# Mutations in a helical minibinder against a Tritonibacter mobilis protein

Target, a heavy metal-binding domain-containing protein from Tritonibacter mobilis (possibly a single domain of it): MDVFTTETLPAGWRVAEVGSMITNRRSIQISQKGLLQSIVDRNRNEDQEAYDGFVAHAQNVRCPSGQMANAVIGTRISTSTAQFSEGTMLIVTYYGTAVRIEPQNV

Starting binder, 75 residues: SDPDLDIVVKEFEKIAKAAMKEGDDGKKKIAAAIKEIKKHIKELEKENPRGNNIAARRQLQIFRRVLAVLEELLQ

Structure prediction before any mutation:
Amino acid sequence: MDVFTTETLPAGWRVAEVGSMITNRRSIQISQKGLLQSIVDRNRNEDQEAYDGFVAHAQNVRCPSGQMANAVIGTRISTSTAQFSEGTMLIVTYYGTAVRIEPQNV
Amino acid sequence: SDPDLDIVVKEFEKIAKAAMKEGDDGKKKIAAAIKEIKKHIKELEKENPRGNNIAARRQLQIFRRVLAVLEELLQ
Repeated sequence: MDVFTTETLPAGWRVAEVGSMITNRRSIQISQKGLLQSIVDRNRNEDQEAYDGFVAHAQNVRCPSGQMANAVIGTRISTSTAQFSEGTMLIVTYYGTAVRIEPQNV
Repeated sequence: SDPDLDIVVKEFEKIAKAAMKEGDDGKKKIAAAIKEIKKHIKELEKENPRGNNIAARRQLQIFRRVLAVLEELLQ
């Protein structure tokens, strides 16, 4: 699964078909009670899981031909905060468009 | 600058400043966090040598900025 932040592809590749838009979201609790090093580790782990879930979702997108998506284009990451009684929650969301890409012939 | 990254870095800065109020115990926590962040930076650089993994790139940007904040607090 190739993941691109742009809607354009490297030379020699084209979008053959579009599957669907995909999203994946995770909440990361930033607690005042935790050790800073543990919060650092949690942030990395939860962000990695948000990305891994996003890729897994994209891999399950079926395009109109019946073939599976093999790339994501236009990928963005959004972060927001929410307050709760124990502190702050970071909400990380990955968005993109799952597509099938193929080599472009001359 | 990326405003999404500013949000995350600010939250880490708040926690670090609160730890500094604990005196020497707080400084030890920040030193441990610096060590852990440096480890993560090295691992992320190895995992993303081409720079094309957007999650690894995002985490590198966050950790490099948080590292600078923590090192300044311990000056």

The target site combined a helical stretch with neighbouring strands. The helical part ran from hydrophobic L36, I39 and V40 to polar and charged D41, N43, R44 and D47, while the strands contributed I77, S78, T79 and L90. Binder helix 1 spanned the strands and the hydrophobic patch, helix 2 followed the target helix, and helix 3 reached target D47 and Y51.

All structures and binding outcomes here were predicted computationally, and none came from an assay. Each trial mutated the best design so far, called the template. Below, residues belong to the binder unless marked as the target's.

## Trial 1: I37Y/I54R

Judged against the template, I37Y/I54R was predicted to bind far more weakly. I37 had rested on target V40, and I54 had sat among target T5, Y51, T75, I77 and Y94. The variant could not be placed reliably, so its contacts were unknown. Tyrosine may have been too bulky, or arginine too polar for an uncharged pocket, but the pair did not separate these possibilities. Neither mutation was kept.

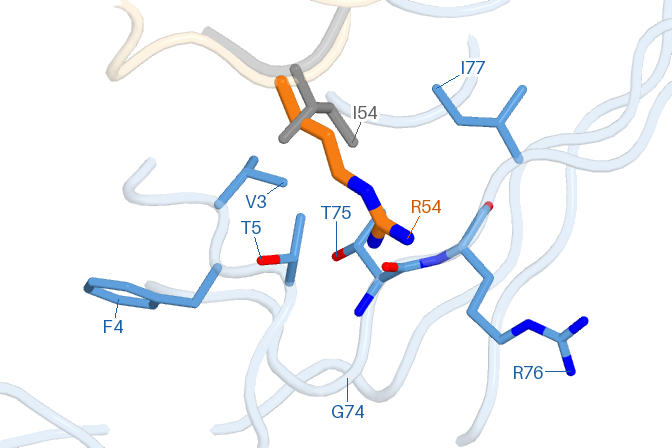
I54R laid onto the template's pose near target T5, T75 and I77, with the old side chain in gray, the new one in orange and target residues in blue. Dashes in these pictures mark polar contacts in a single prediction; the text follows the consensus of the predictions, so the two can differ.

## Trial 2: R58E

If tested, R58E was expected to come out far behind the template. In helix 3, R58 had linked both parts of the site, forming a salt bridge with target D47, lying against target I77 and hydrogen bonding to target T79. No dependable complex emerged with glutamate, which probably replaced the attraction to target D47 with repulsion. R58 was retained.

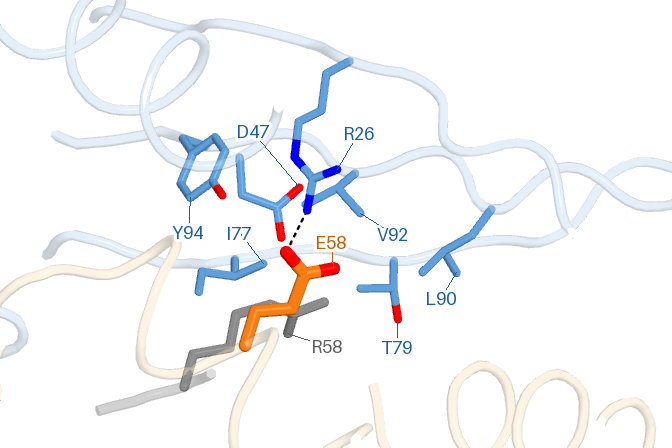
R58E with target R26, D47, I77 and T79.

## Trial 3: V8R

Making V8R would probably compromise binding severely, according to the prediction. V8, in helix 1, had packed against target T79 and L90. Arginine kept the latter contact and added a hydrogen bond to target N43 and a salt bridge to target D47. Packing shifted elsewhere: some contacts formed, but F12 lost target V40, and I15 and A33 lost target L36. The new polar bonds apparently could not pay for a long, charged side chain in a snug hydrophobic position. The template stood.

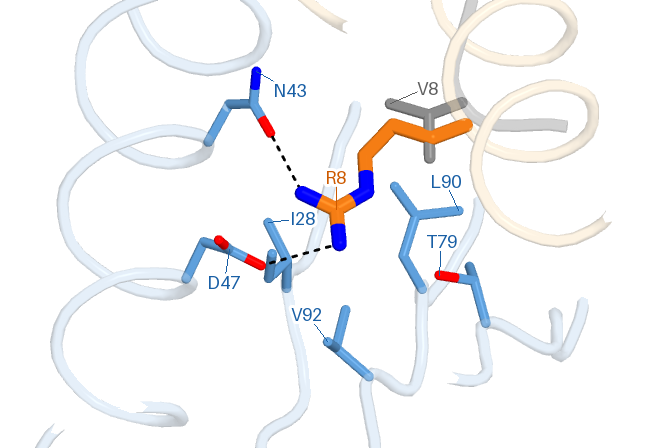
V8R with target N43, D47, T79 and L90.

## Trial 4: R57K

With R57K in place, the binder was predicted to hold the target about as before. R57, in helix 3, had only grazed target T5, and lysine made no lasting contact, consistent with a peripheral position. A33 lost its contact with target Q37, and I54 those with target T5 and I77, at no evident cost. The mutation was not carried forward.

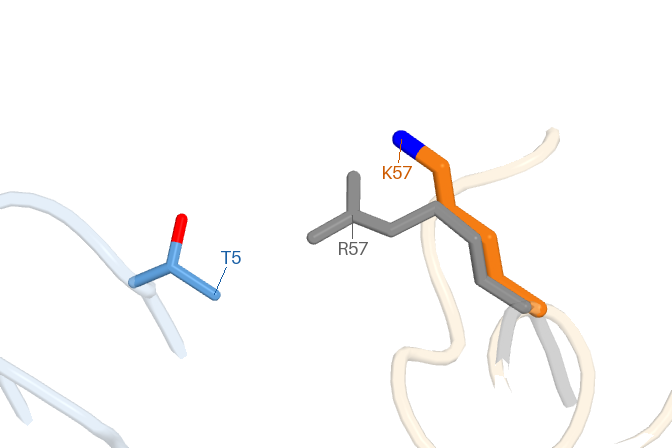
R57K with target T5.

## Trial 5: L44E/Q59H

Under L44E/Q59H, the modelled interface became weaker. L44, in helix 2, had packed against target R44, and glutamate formed a salt bridge there instead. Q59 had hydrogen bonded to target N43 and D47; histidine kept only the latter bond while touching target R44 and Q48. Meanwhile, H40 and E43 lost their polar bonds to target R44, and I54 lost target I77. The new salt bridge may simply have displaced existing interactions, although neither mutation was tried alone. Both were dropped.

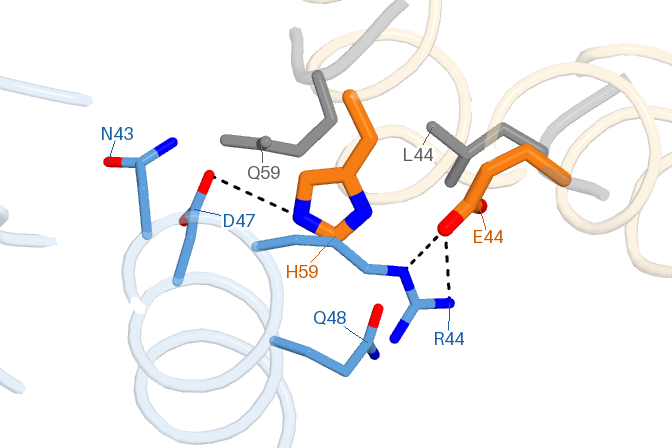
L44E/Q59H with target N43, R44, D47 and Q48.

## Trial 6: A55P

Relative to the template, A55P conferred improved predicted binding. Alanine, near the start of helix 3, had touched target Y51 and Y94, whereas proline lay against target Q48 and Y51. Elsewhere, E11 gained contact with target I30 and Q59 with target R44, while I54 lost target I77. Proline is often tolerated in a helix's first turn, and it may have steadied the backbone while presenting its ring to the target tyrosine. This variant became the template.

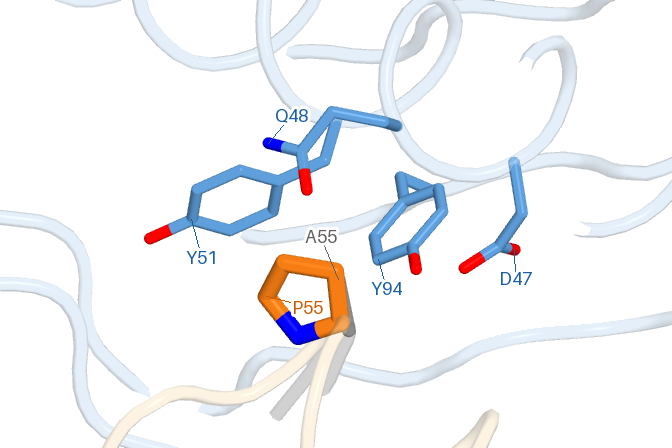
A55P with target D47, Q48, Y51 and Y94.

## Trial 7: E11K/K14E

In a test, E11K/K14E would be expected to fall far behind the template. E11, in helix 1, had packed against target I30, T81 and L90. Lysine kept only the first of these and turned to target T88, forming a hydrogen bond. Position 14 had no persistent target contact with either residue. Lost strand packing may have contributed, but the contacts did not fully explain so large a drop. The charge swap was discarded.

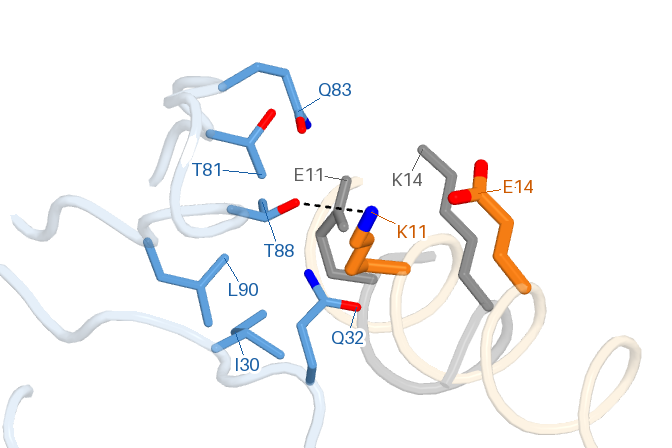
E11K/K14E with target I30, T81, T88 and L90.

## Trial 8: D4L/R58V

Introducing D4L/R58V was predicted to impair binding greatly. D4, early in helix 1, had touched target S78 and hydrogen bonded to the backbone and side chain of target T79. R58 had bonded to the same threonine and to target D47. The variant had no reliable binding pose, plausibly because neither hydrophobic side chain could supply these bonds, although their separate costs were unknown. The template was unchanged.

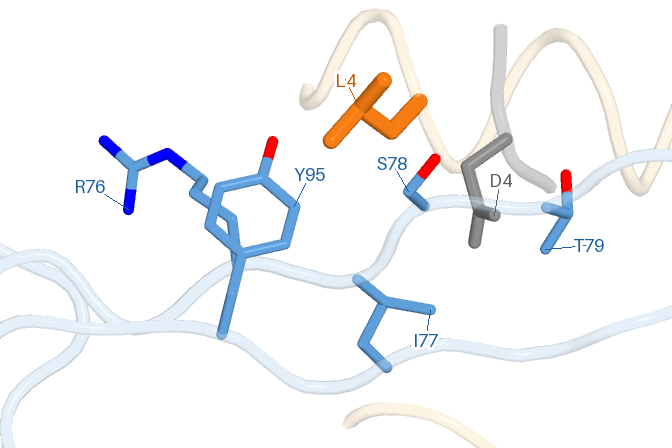
D4L with target I77, S78 and T79.

## Trial 9: E36R

Once E36R was introduced, the binder was predicted to hold the target more tightly. E36, in helix 2, had hydrogen bonded to target Q37 but sat close to the like charge of target D41. Arginine gave up the hydrogen bond, stayed in contact with target Q37 and formed a salt bridge with target D41. Turning repulsion into attraction was the likely source of the gain. E36R joined A55P in the template.

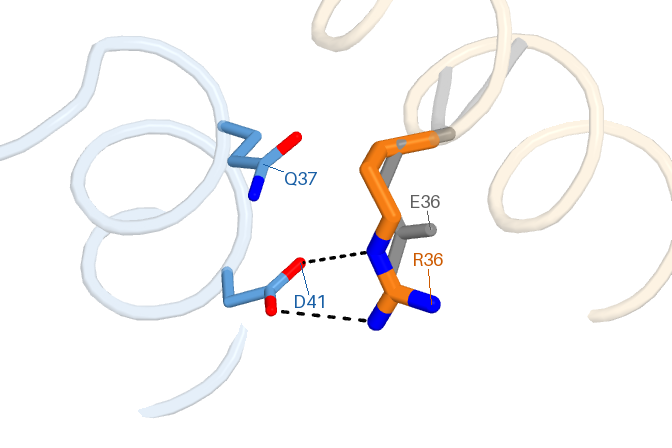
E36R with target Q37 and D41.

## Trial 10: R58E

Under R58E, now on the template carrying E36R/A55P, the computed interface became far weaker. R58 had still engaged target D47, I77 and T79, and the glutamate variant again could not be positioned with confidence. The earlier gains evidently did not offset an acidic side chain facing target D47. Arginine stayed.

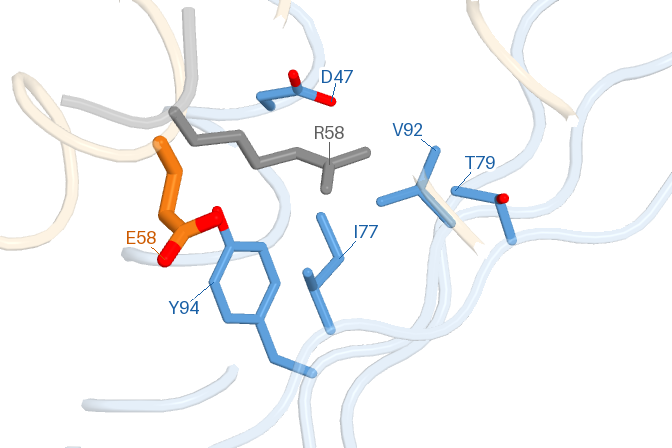
R58E with target D47, I77, T79 and Y94.

## Trial 11: A33Y/I54A

Compared with the template, A33Y/I54A conferred greatly diminished predicted binding. A33, in helix 2, had lain against target L36, and I54 against target V3, T5 and Y51. No trustworthy pose was obtained. Tyrosine may have crowded a close approach, and alanine may have left a gap. Both variants that replaced I54 fared badly, but each had a second mutation, so its importance remained an inference. The pair was set aside.

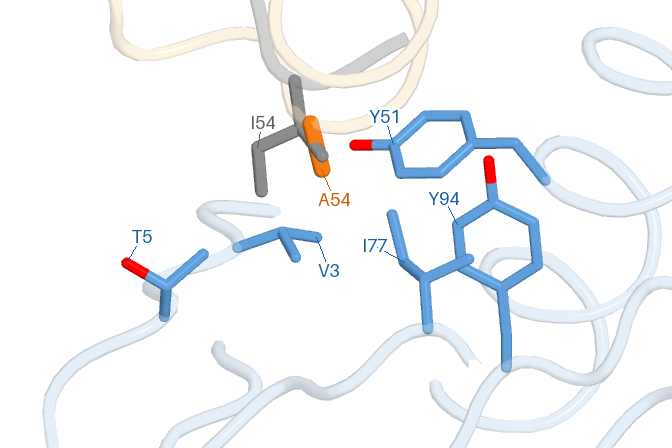
I54A with target V3, T5, Y51 and I77.

## Trial 12: K29E/F63Y

If tested, K29E/F63Y was expected to come out ahead of the template. K29, in helix 2, had only brushed target L35. Glutamate packed against target L35 and L36 and hydrogen bonded to the latter's backbone, near a helix start, where negative charge is generally favourable. In helix 3, Y63 preserved the phenylalanine's packing on target V40 and R44, adding hydrogen bonds to their backbones and to target N43. I54 gained target T75, while P55 lost target Q48 and Q59 lost target R44. Either mutation's new bonds could have explained the gain, and both entered the template.

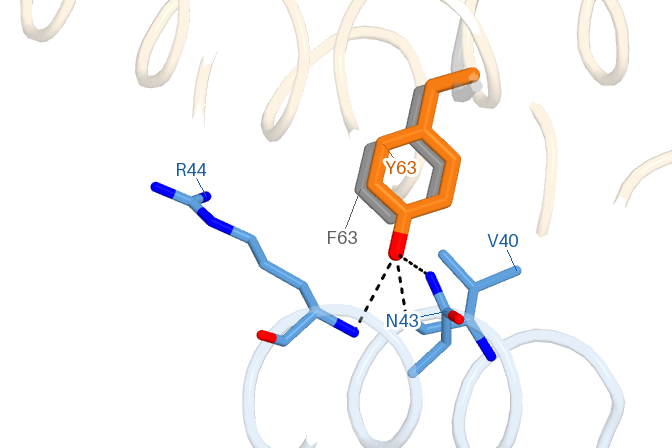
F63Y with target V40, N43 and R44.

## Trial 13: R57E

Making R57E was predicted to leave binding essentially untouched. Neither arginine nor glutamate contacted the target consistently. Together with R57K, this suggested that charge mattered little here, unlike at the adjacent R58. The template kept R57.

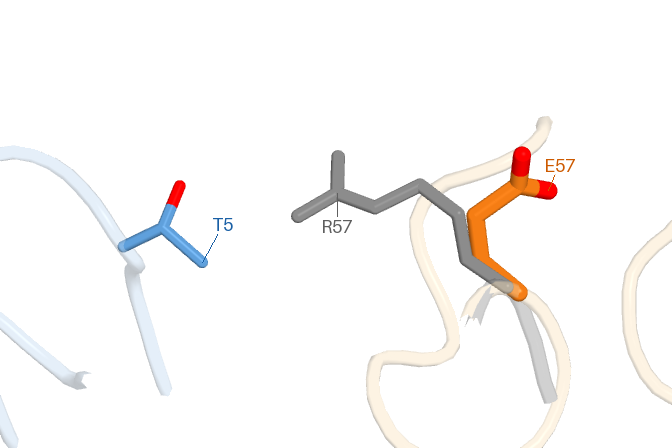
R57E with target T5.

## Trial 14: F12W

With F12W, the binder was predicted to hold the target far more loosely. F12, in helix 1, had nestled against target I39, V40 and N43. Tryptophan retained the hydrophobic contacts but lost target N43, and the hydrogen bond from Y63 to that residue also disappeared. The larger ring probably disturbed a closely fitted region. F12 was retained.

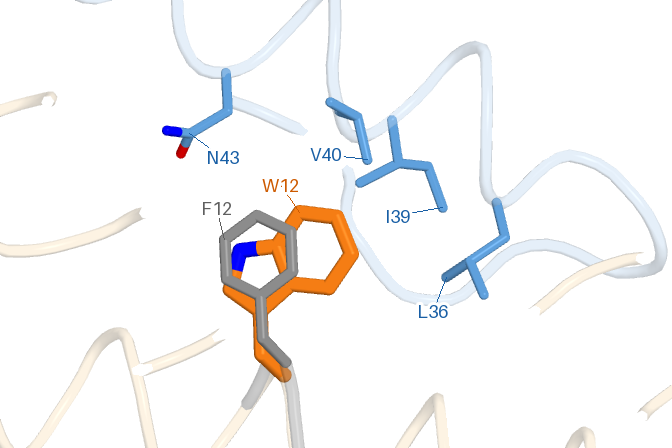
F12W with target L36, I39, V40 and N43.

## Trial 15: R36P/E47Q

Under R36P/E47Q, the predicted interface weakened. Proline still touched target Q37 but lost the arginine's salt bridge to target D41. Glutamine exchanged the salt bridge between E47 and target R44 for hydrogen bonds to target R44 and Q48. Either lost charge pair could have been responsible, and proline in the middle of helix 2 may also have strained the backbone. Neither mutation was kept.

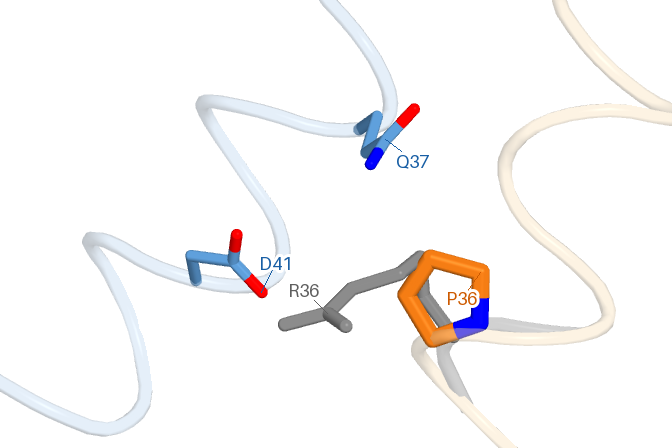
R36P with target Q37 and D41.

## Trial 16: D4N/I15Y

Judged against the template, D4N/I15Y conferred no clear change in predicted binding. Asparagine still touched target S78 and T79 and hydrogen bonded to the backbones of target I77 and T79, though the bond to the threonine side chain was lost. In helix 1, Y15 kept the isoleucine's contacts with target I30, L36 and I39, reached target S31 and Q32, and bonded to the backbone of target G34. E11 gained a hydrogen bond to target T88, while V8 lost target T79. The added contacts brought no evident net benefit, and the template stood.

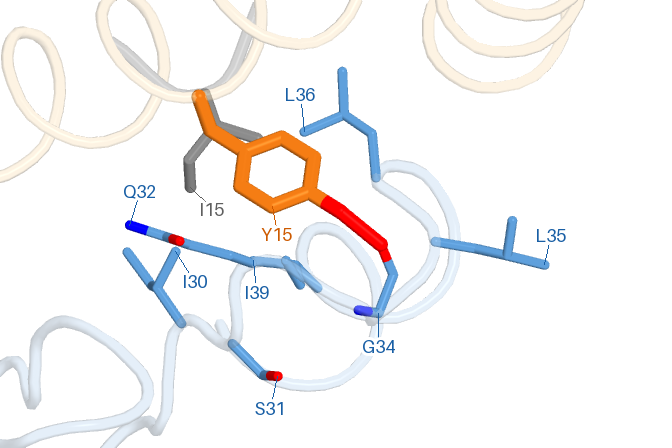
I15Y with target I30, S31, Q32, G34, L36 and I39.

## The final design: K29E/E36R/A55P/F63Y

The best design came from trial 12. It was predicted to bind far better than the starting design, with a confidently modelled interface.

Final binder: SDPDLDIVVKEFEKIAKAAMKEGDDGKKEIAAAIKRIKKHIKELEKENPRGNNIPARRQLQIYRRVLAVLEELLQ

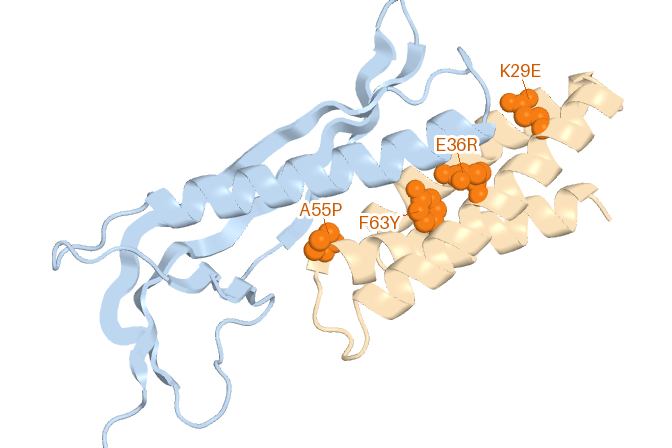
The whole final complex, with the target in pale blue, the binder in pale orange and the side chains of K29E/E36R/A55P/F63Y as orange spheres.

## What the predictions favoured

The predictions favoured closely fitted hydrophobic packing bordered by complementary charges. V8 covered target L90, while F12, I15, A33 and I37 covered target L36, I39 and V40. Arginine suited positions 36 and 58, opposite target D41 and D47, and H40, E43 and E47 surrounded target R44. I54 and a proline at 55 supplied packing at the start of helix 3.

Hydrogen bonds completed the interface: aspartate, or apparently asparagine, at 4 along the target strand, and Q59 beside target N43 and D47. Glutamate at 29 and tyrosine at 63, favoured as a pair, both reached the target backbone.

The predictions argued most clearly against glutamate at 58, arginine at 8 and tryptophan at 12. Paired mutations also cautioned against tyrosine at 33 or 37, replacing I54, leucine at 4, proline at 36, swapping the charges at 11 and 14, and rearranging the network around target R44. Position 57 tolerated either charge. New polar contacts appeared useful only where the surrounding fit was largely preserved, and even then they did not guarantee a predicted gain.